User: The target is UPF0235 protein EF513_02405, from the Rickettsiales endosymbiont of Stachyamoeba lipophora.

Target sequence: MVRGLGLFQEYLPFQIIDNYILLLVKASPNAAKNNFGKMLEIASGKWAVKIMVTAKPKDNEANEAIIKFLSEFLKIAKSKIAIITGNTSKIKTVKINENSPEVVIRLKSLL

Starting nanobody, numbered sequentially: QVQLQESGGGLVQAGGSLRLSCAASAALSRFIPAGWYRQAPGKERAAAAAATRSGNTIAADSVKGRFTISRDNAKNTVYLQMNSLKPEDTAVYYCAAMTGESTREEYWGQGTQVTVSS

Predicted complex (target, then binder):
């Protein structure tokens, strides 16, 4: 059963599923600094958060940078964060094995 | 407690326009997102349009290109401009907002009727 964030859930880049969160990300490597960009619609009804990383566009380097950046932002261990689809794509699904109120509130701050 | 108050509903001919307003009793910056649901007769309440704090706008496919949402932070008001109205747009329109300060806190207005005659 999908436990949403409440209102407008189908238009958000993340959803809470029991004990984890799925986050849809558009990666932007070779950036001047690590940062979040604006939320964007990547397909009809599919929204992603842009993550800019300084790492080169080599997929392993960008992926590791994204996980590290999210770990620092959410204040959870890197081992709780995995890219489950899109390892070689700019569009990635990230699984966050933590759904504490603090993590959810930090994710909501991106909107 | 935060309150949302809608205005601007009414009766309009097909092809016409209406502008709905939703005044919030607290700063709009607290709401992520804020927008509109609607409930047509005999149907479940469904999202129509919303705006995020960061400026992104969200619209259901059925209203894309016809409805435009905007936020006026100075007036703590969210607007829904509805153009090219169709009879199927007839519904009670509810202002709705989600706060970024908790995991599930949401606020609803009382609803305003929009009736589009053919």

Reply: All structures and binding outcomes here are computed predictions, not measurements.

User: What does R53->L + N56->W + I58->M do in the binder's CDR2?

Reply: R53 hydrogen-bonds to the target backbone at S109 and L111, N56 bonds to and rests on M39, and I58 contacts Y11, M39 and W47. The predicted effect is neutral, so the parent sequence stays. W56 reaches target W47, but the hydrogen bonds disappear and M58 keeps only Y11. New packing may offset these losses.

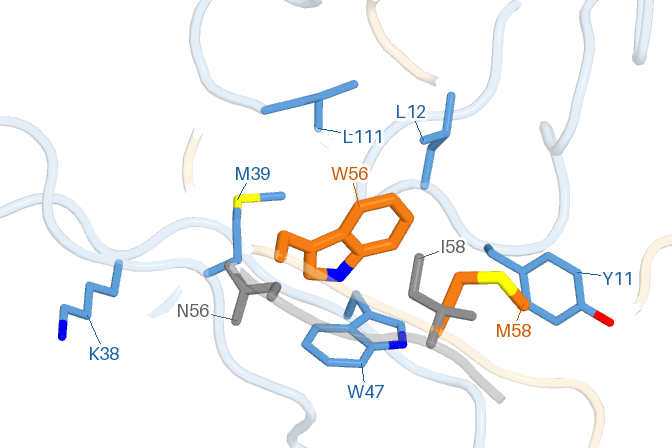
N56->W + I58->M appears with old side chains gray, new ones orange, and target Y11, L12, K38, M39, W47 and L111 blue. Here and below, any dashes link polar atoms that lie close in one sampled model; the text follows the consensus of the predictions, so the two can differ.

User: What about G100->V + R104->P in CDR3?

Reply: G100 grazes target I105 and K108, and R104 grazes G4 and K108. The variant is a predicted loss. The new residues remain peripheral, while binder M98, T99 and S102 lose their hold on target K108, suggesting a distorted loop.

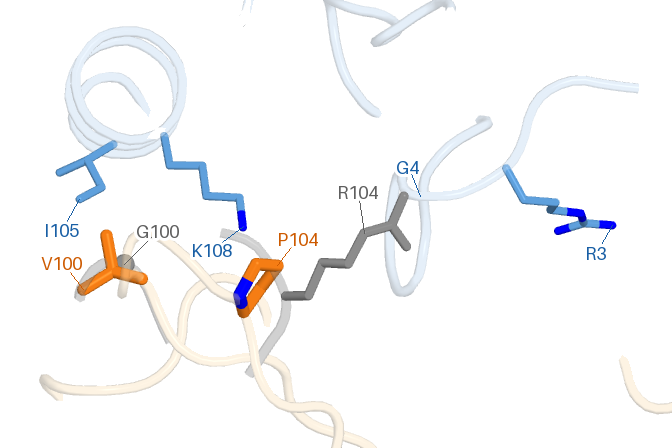
G100->V + R104->P is shown with target R3, G4, I105 and K108.

User: And I58->M + T103->A?

Reply: I58 lies against target Y11, M39 and W47, and T103 in CDR3 against P101 and V104. This variant is predicted to bind more tightly and becomes the parent sequence. M58 keeps Y11 and W47, while A103 keeps its packing and bonds through its backbone to target K108. Target Y11 gains packing from binder A50 and hydrogen bonds from the A48 and A60 backbones. A closer fit seems likely, though neither replacement can be credited alone.

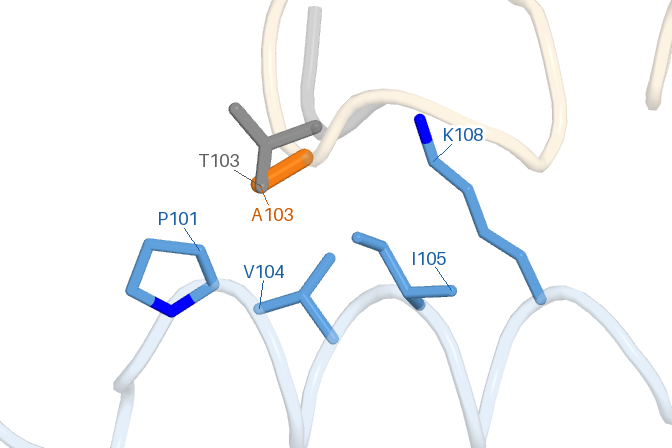
T103->A is shown with target P101, V104, I105 and K108.

User: How does G100->A + S102->N fare?

Reply: G100 skims target I105 and K108, and the S102 backbone bonds to K108. The modelled interaction gets weaker. Both new residues keep those contacts, but binder M98 no longer packs against K108, perhaps because CDR3 shifts.

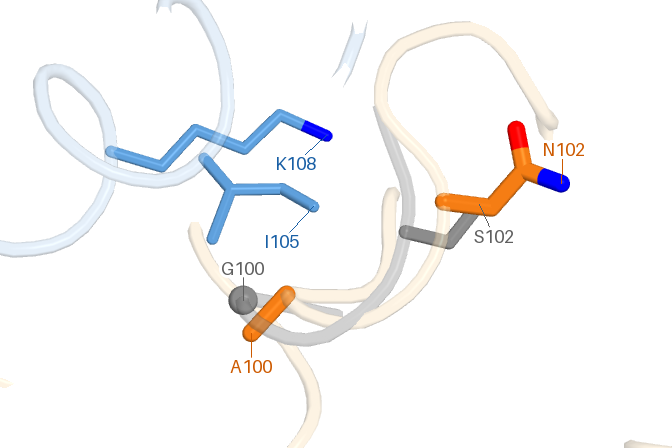
G100->A + S102->N appears beside target I105 and K108.

User: What happens with A96->S + E106->R?

Reply: Both CDR3 residues touch target L7, and A96 also touches F8. There is a large predicted loss. No reliable bound arrangement emerges, so the new contacts are unknown. A hydroxyl beside these hydrophobic residues, or the charge reversal, could be responsible.

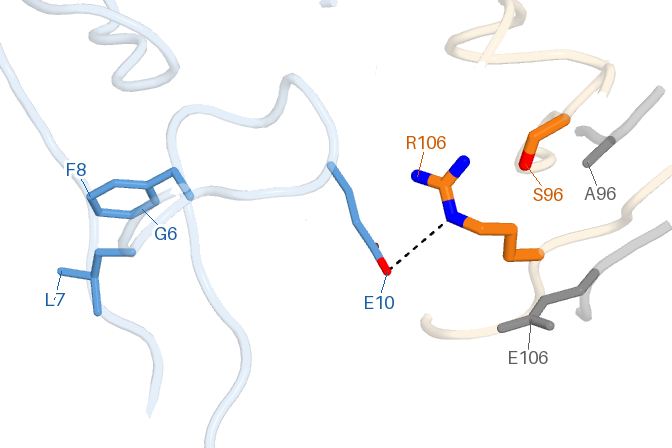
A96->S + E106->R is drawn with target G6, L7, F8 and E10.

User: And A50->S + A97->T?

Reply: A50 in CDR2 sits against target F8 and Y11, while A97 in CDR3 hardly reaches L7. The pair is strongly disfavored by the calculation. Those contacts persist, but binder A48 loses its bond to Y11. Burying a hydroxyl against aromatic rings may be costly, though the contacts scarcely explain so large an effect.

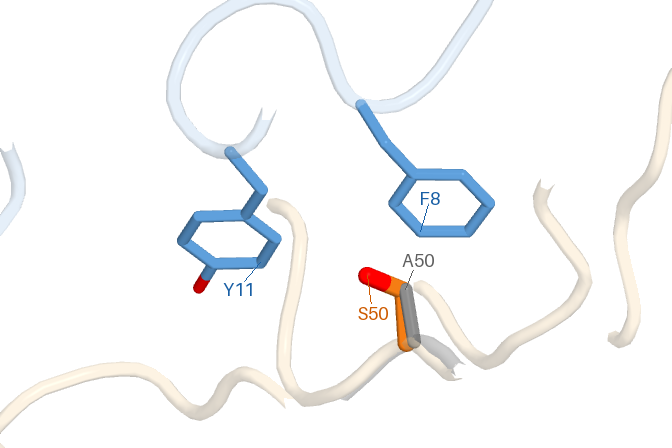
A50->S appears beside target F8 and Y11.

User: What about I32->A + R104->T + E106->N?

Reply: I32 in CDR1 contacts target L111, while R104 and E106 contact L5 and L7 respectively. The predicted effect is positive, and all three enter the parent sequence. A32 keeps L111, and T104 only brushes V2 and K108. N106 keeps L7 and bonds to the backbone of target L5, which binder M98 now packs against. The short, neutral amide may suit this uncharged loop, but its contribution is not isolated.

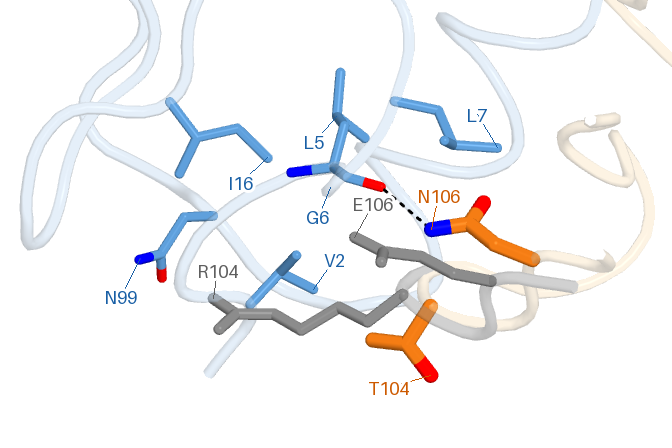
R104->T + E106->N is shown with target V2, L5, G6, L7, I16 and N99.

User: What does G35->R + N106->Q do?

Reply: G35 in CDR1 lightly touches target F8, and N106 holds L5 and L7. The modelled interaction gets much weaker, with no dependable placement of the binder. Arginine may crowd F8, and the longer glutamine may misplace the amide.

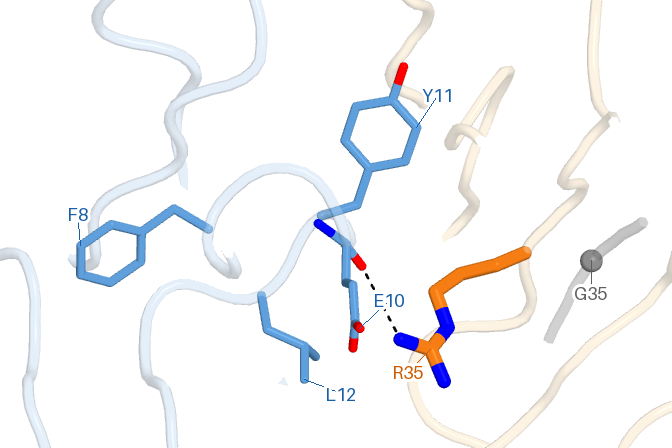
G35->R is drawn with target F8, E10, Y11 and L12.

User: And G35->A + N56->M?

Reply: G35 grazes target F8, while N56 rests on M39 and bonds to its backbone. The predicted effect is strongly negative. A35 packs against F8 and M56 against M39 and W47, but the M39 bond is gone. Binder A60 and A103 also lose their bonds to target Y11 and K108, and P33 leaves L12. The added packing apparently cannot repay this.

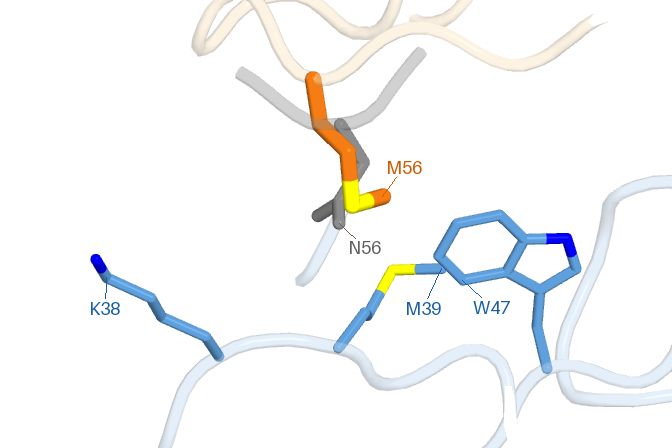
N56->M appears with target K38, M39 and W47.

User: How about M58->I + A59->I + A103->Y?

Reply: M58 contacts target Y11 and W47, A59 skims Y11, and A103 engages P101, V104 and K108. This variant is predicted to bind far more weakly. I58 and Y103 keep the same partners, but I59 has no stable contact. Binder A47 and A50 come off target Y11, and P33 off L12, so added bulk or branching may unseat the binder.

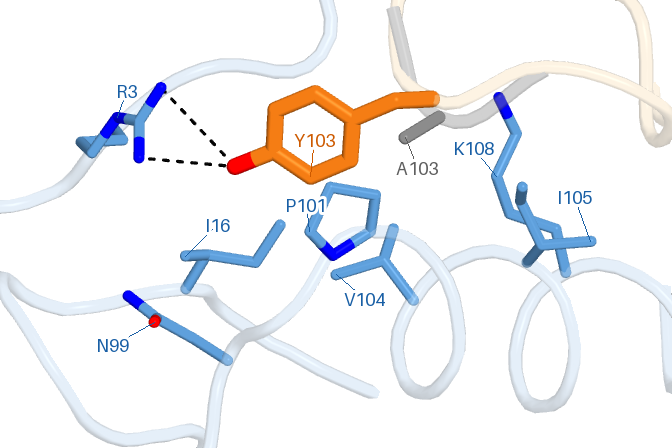
A103->Y is shown with target R3, I16, N99, P101, V104, I105 and K108.

User: What comes of G35->Y + T52->F?

Reply: G35 just reaches target F8, and T52 in CDR2 rests on L111 and bonds to its backbone. The result is a large predicted loss. Y35 bonds to the target backbone at F8 and E10, while F52 contacts Y11, L12, M39 and L111 without threonine's bond. Binder P33 loses F8 and L12, and binder Y37's bond moves from F8 to L7. The rings probably displace a better arrangement.

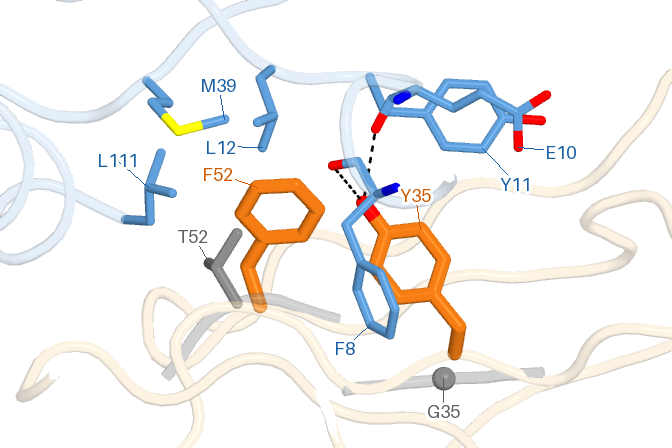
G35->Y + T52->F appears with target F8, E10, Y11, L12, M39 and L111.

User: And S54->L + M58->L in CDR2?

Reply: S54 hydrogen-bonds to target K38 and L111, and M58 lies against Y11 and W47. Predicted binding is about the same, leaving the parent sequence in place. L54 keeps only the backbone bond with L111 but packs against L110 and L111, plausibly an even trade. L58 covers the same rings as methionine.

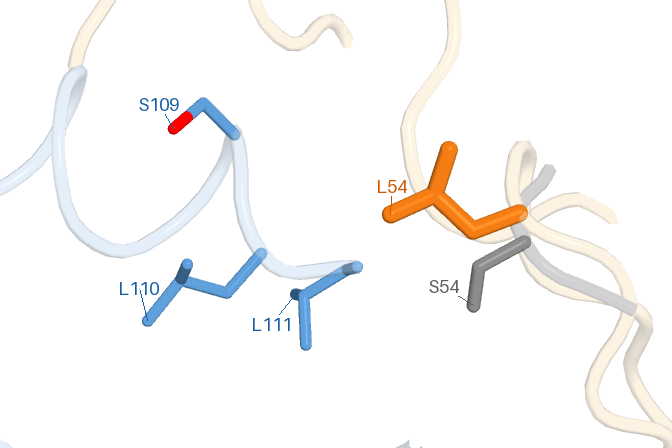
S54->L is drawn with target S109, L110 and L111.

User: What about G35->W + N56->R?

Reply: G35 brushes target F8, and N56 engages M39. The calculation strongly disfavors this variant. W35 packs against F8 and L12 and bonds to the E10 backbone, while R56 keeps the M39 bond and reaches W47. Binder P33 and A47 both lose target F8. Every replacement of G35 has accompanied a large predicted loss, which suggests a need for space there, although none was made alone.

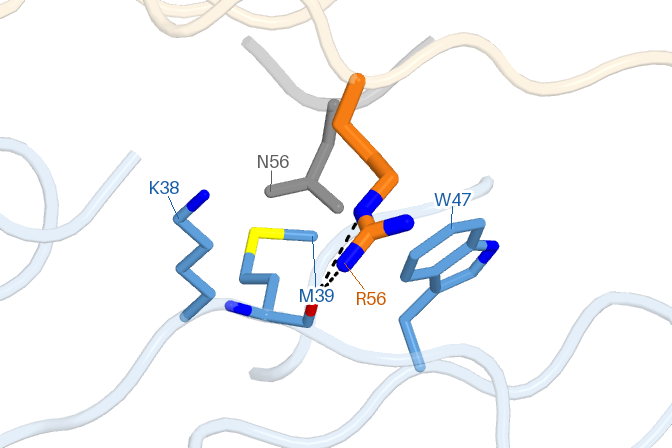
N56->R is shown with target K38, M39 and W47.

User: How does P33->M + T99->A fare?

Reply: P33 in CDR1 contacts target F8 and L12, and the T99 backbone in CDR3 bonds to K108. The modelled interaction gets stronger, making this the parent sequence. M33 spans target F8, Y11, L12 and L111, and A99 keeps the bond, which needs no threonine side chain. Binder A32 moves from L111 to K108, R53 loses its L111 bond, and N56 its M39 packing. Flexible methionine plausibly fills the hydrophobic patch better, though A99 may contribute.

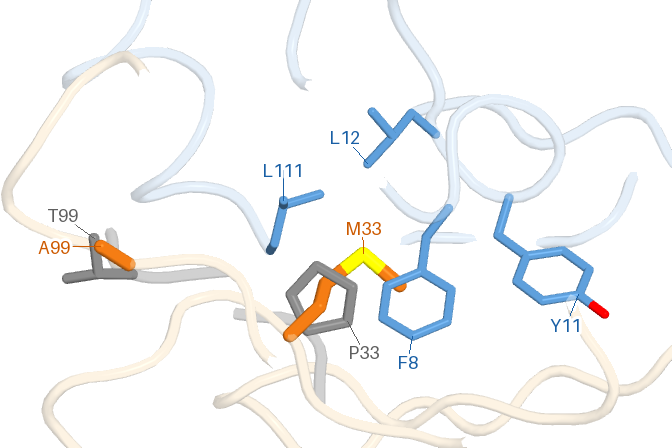
P33->M + T99->A appears with target F8, Y11, L12 and L111.

User: And G100->N + Y107->M in CDR3?

Reply: G100 grazes target I105 and K108, and Y107 grazes L7. The calculation has no clear preference, so neither replacement is kept. The new contacts are equally faint, which probably explains the indifference.

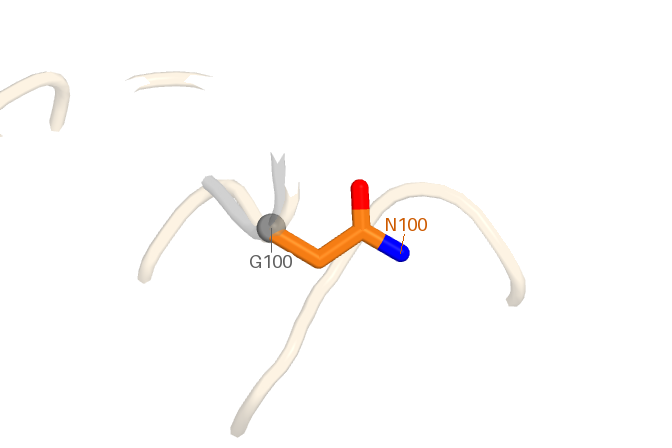
G100->N is shown with no target residue near enough to draw.

User: What about G100->N + E101->L?

Reply: Both old residues skim target I105, and G100 also K108. The predicted effect is neutral, and the parent sequence stands. The contacts remain marginal, so leucine seems too far out to bury much hydrophobic surface.

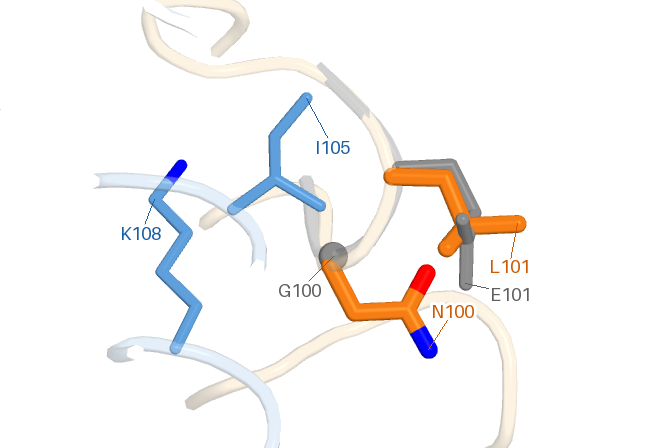
G100->N + E101->L is drawn with target I105 and K108.

User: What does A32->V + A34->V + S54->L do?

Reply: In CDR1, A32 contacts target K108 and A34 hardly touches F8, while S54 bonds to L111. There is no clear predicted gain or loss, and nothing carries forward. V32 adds L111, V34 stays marginal, and L54 exchanges a side-chain hydrogen bond for packing against L110 and L111. More hydrophobic contact at the target's C-terminus seems to add little.

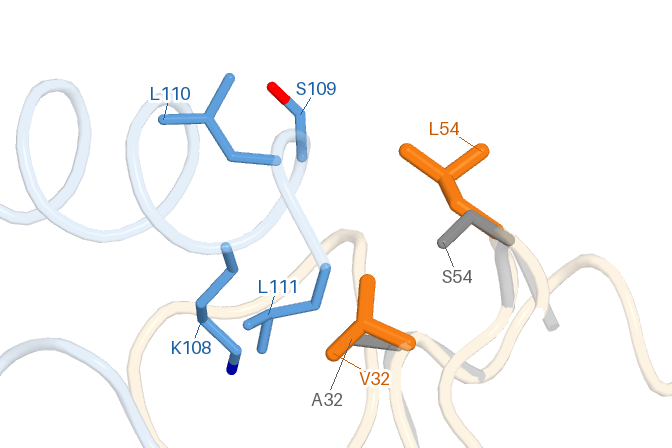
A32->V + S54->L appears with target K108, S109, L110 and L111.

User: And S54->D + G100->A + A103->T?

Reply: S54 bonds to target L111, G100 brushes I105 and K108, and A103 contacts P101 and V104 while bonding to K108. The modelled interaction is essentially unchanged, and the parent sequence stays. D54 keeps only the backbone bond, and A100 remains peripheral. T103 adds target V2 and I105 but loses the K108 bond, changes that may cancel. Tolerance of A100 here points toward S102->N in the earlier predicted loss, although the parent sequence differs.

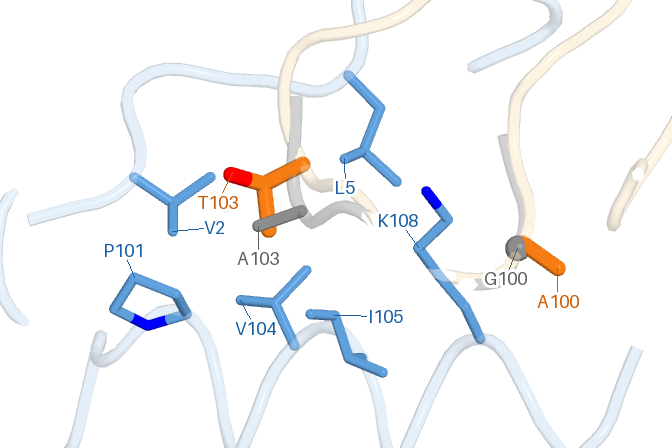
G100->A + A103->T is shown with target V2, L5, P101, V104, I105 and K108.

User: Which design comes out best overall?

Reply: The one carrying I32->A + P33->M + I58->M + T99->A + T103->A + R104->T + E106->N. It is predicted to bind far more tightly than the start, with a confidently modelled interface.

Its sequence: QVQLQESGGGLVQAGGSLRLSCAASAALSRFAMAGWYRQAPGKERAAAAAATRSGNTMAADSVKGRFTISRDNAKNTVYLQMNSLKPEDTAVYYCAAMAGESATENYWGQGTQVTVSS

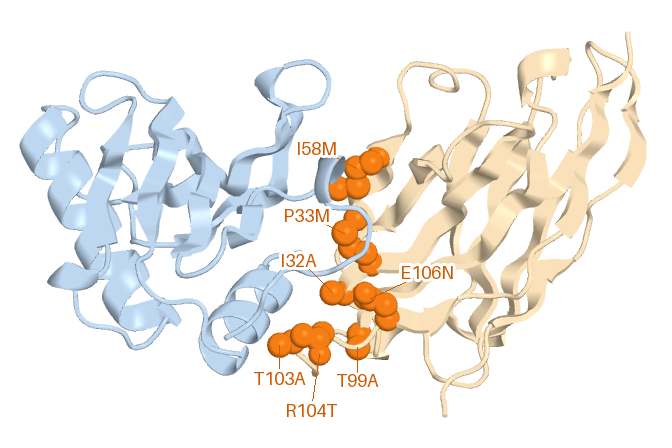
The whole complex shows the target pale blue, the binder pale orange, and side chains changed from the start as orange spheres.

User: What does this target want from a binder?

Reply: The predictions favor close hydrophobic packing around target L5, L7, F8, Y11 and L12. The binder supplies it with flexible M33 and M98, aromatic framework residues Y37 and W108, and small A47, A50 and A96. Methionine or leucine at binder position 58 covers target Y11 and W47.

Around that core, they favor short polar side chains that bond to the target backbone: T52 to L111, N56 to M39 and N106 to L5. The binder's backbone at 99, 102 and 103 holds target K108, while framework D61 bonds to target S44 and K64 forms a salt bridge with E41. Binder positions 54, 101 and 107 appear tolerant.

Since the replacements came in groups, individual cautions are inferences. The predictions favor keeping G35 and avoiding hydroxyls at 50 and 96, large rings at 52 and 103, proline at 104 and arginine at 106. Extra contacts tend not to help when they cost the existing fit around target F8, Y11 and K108.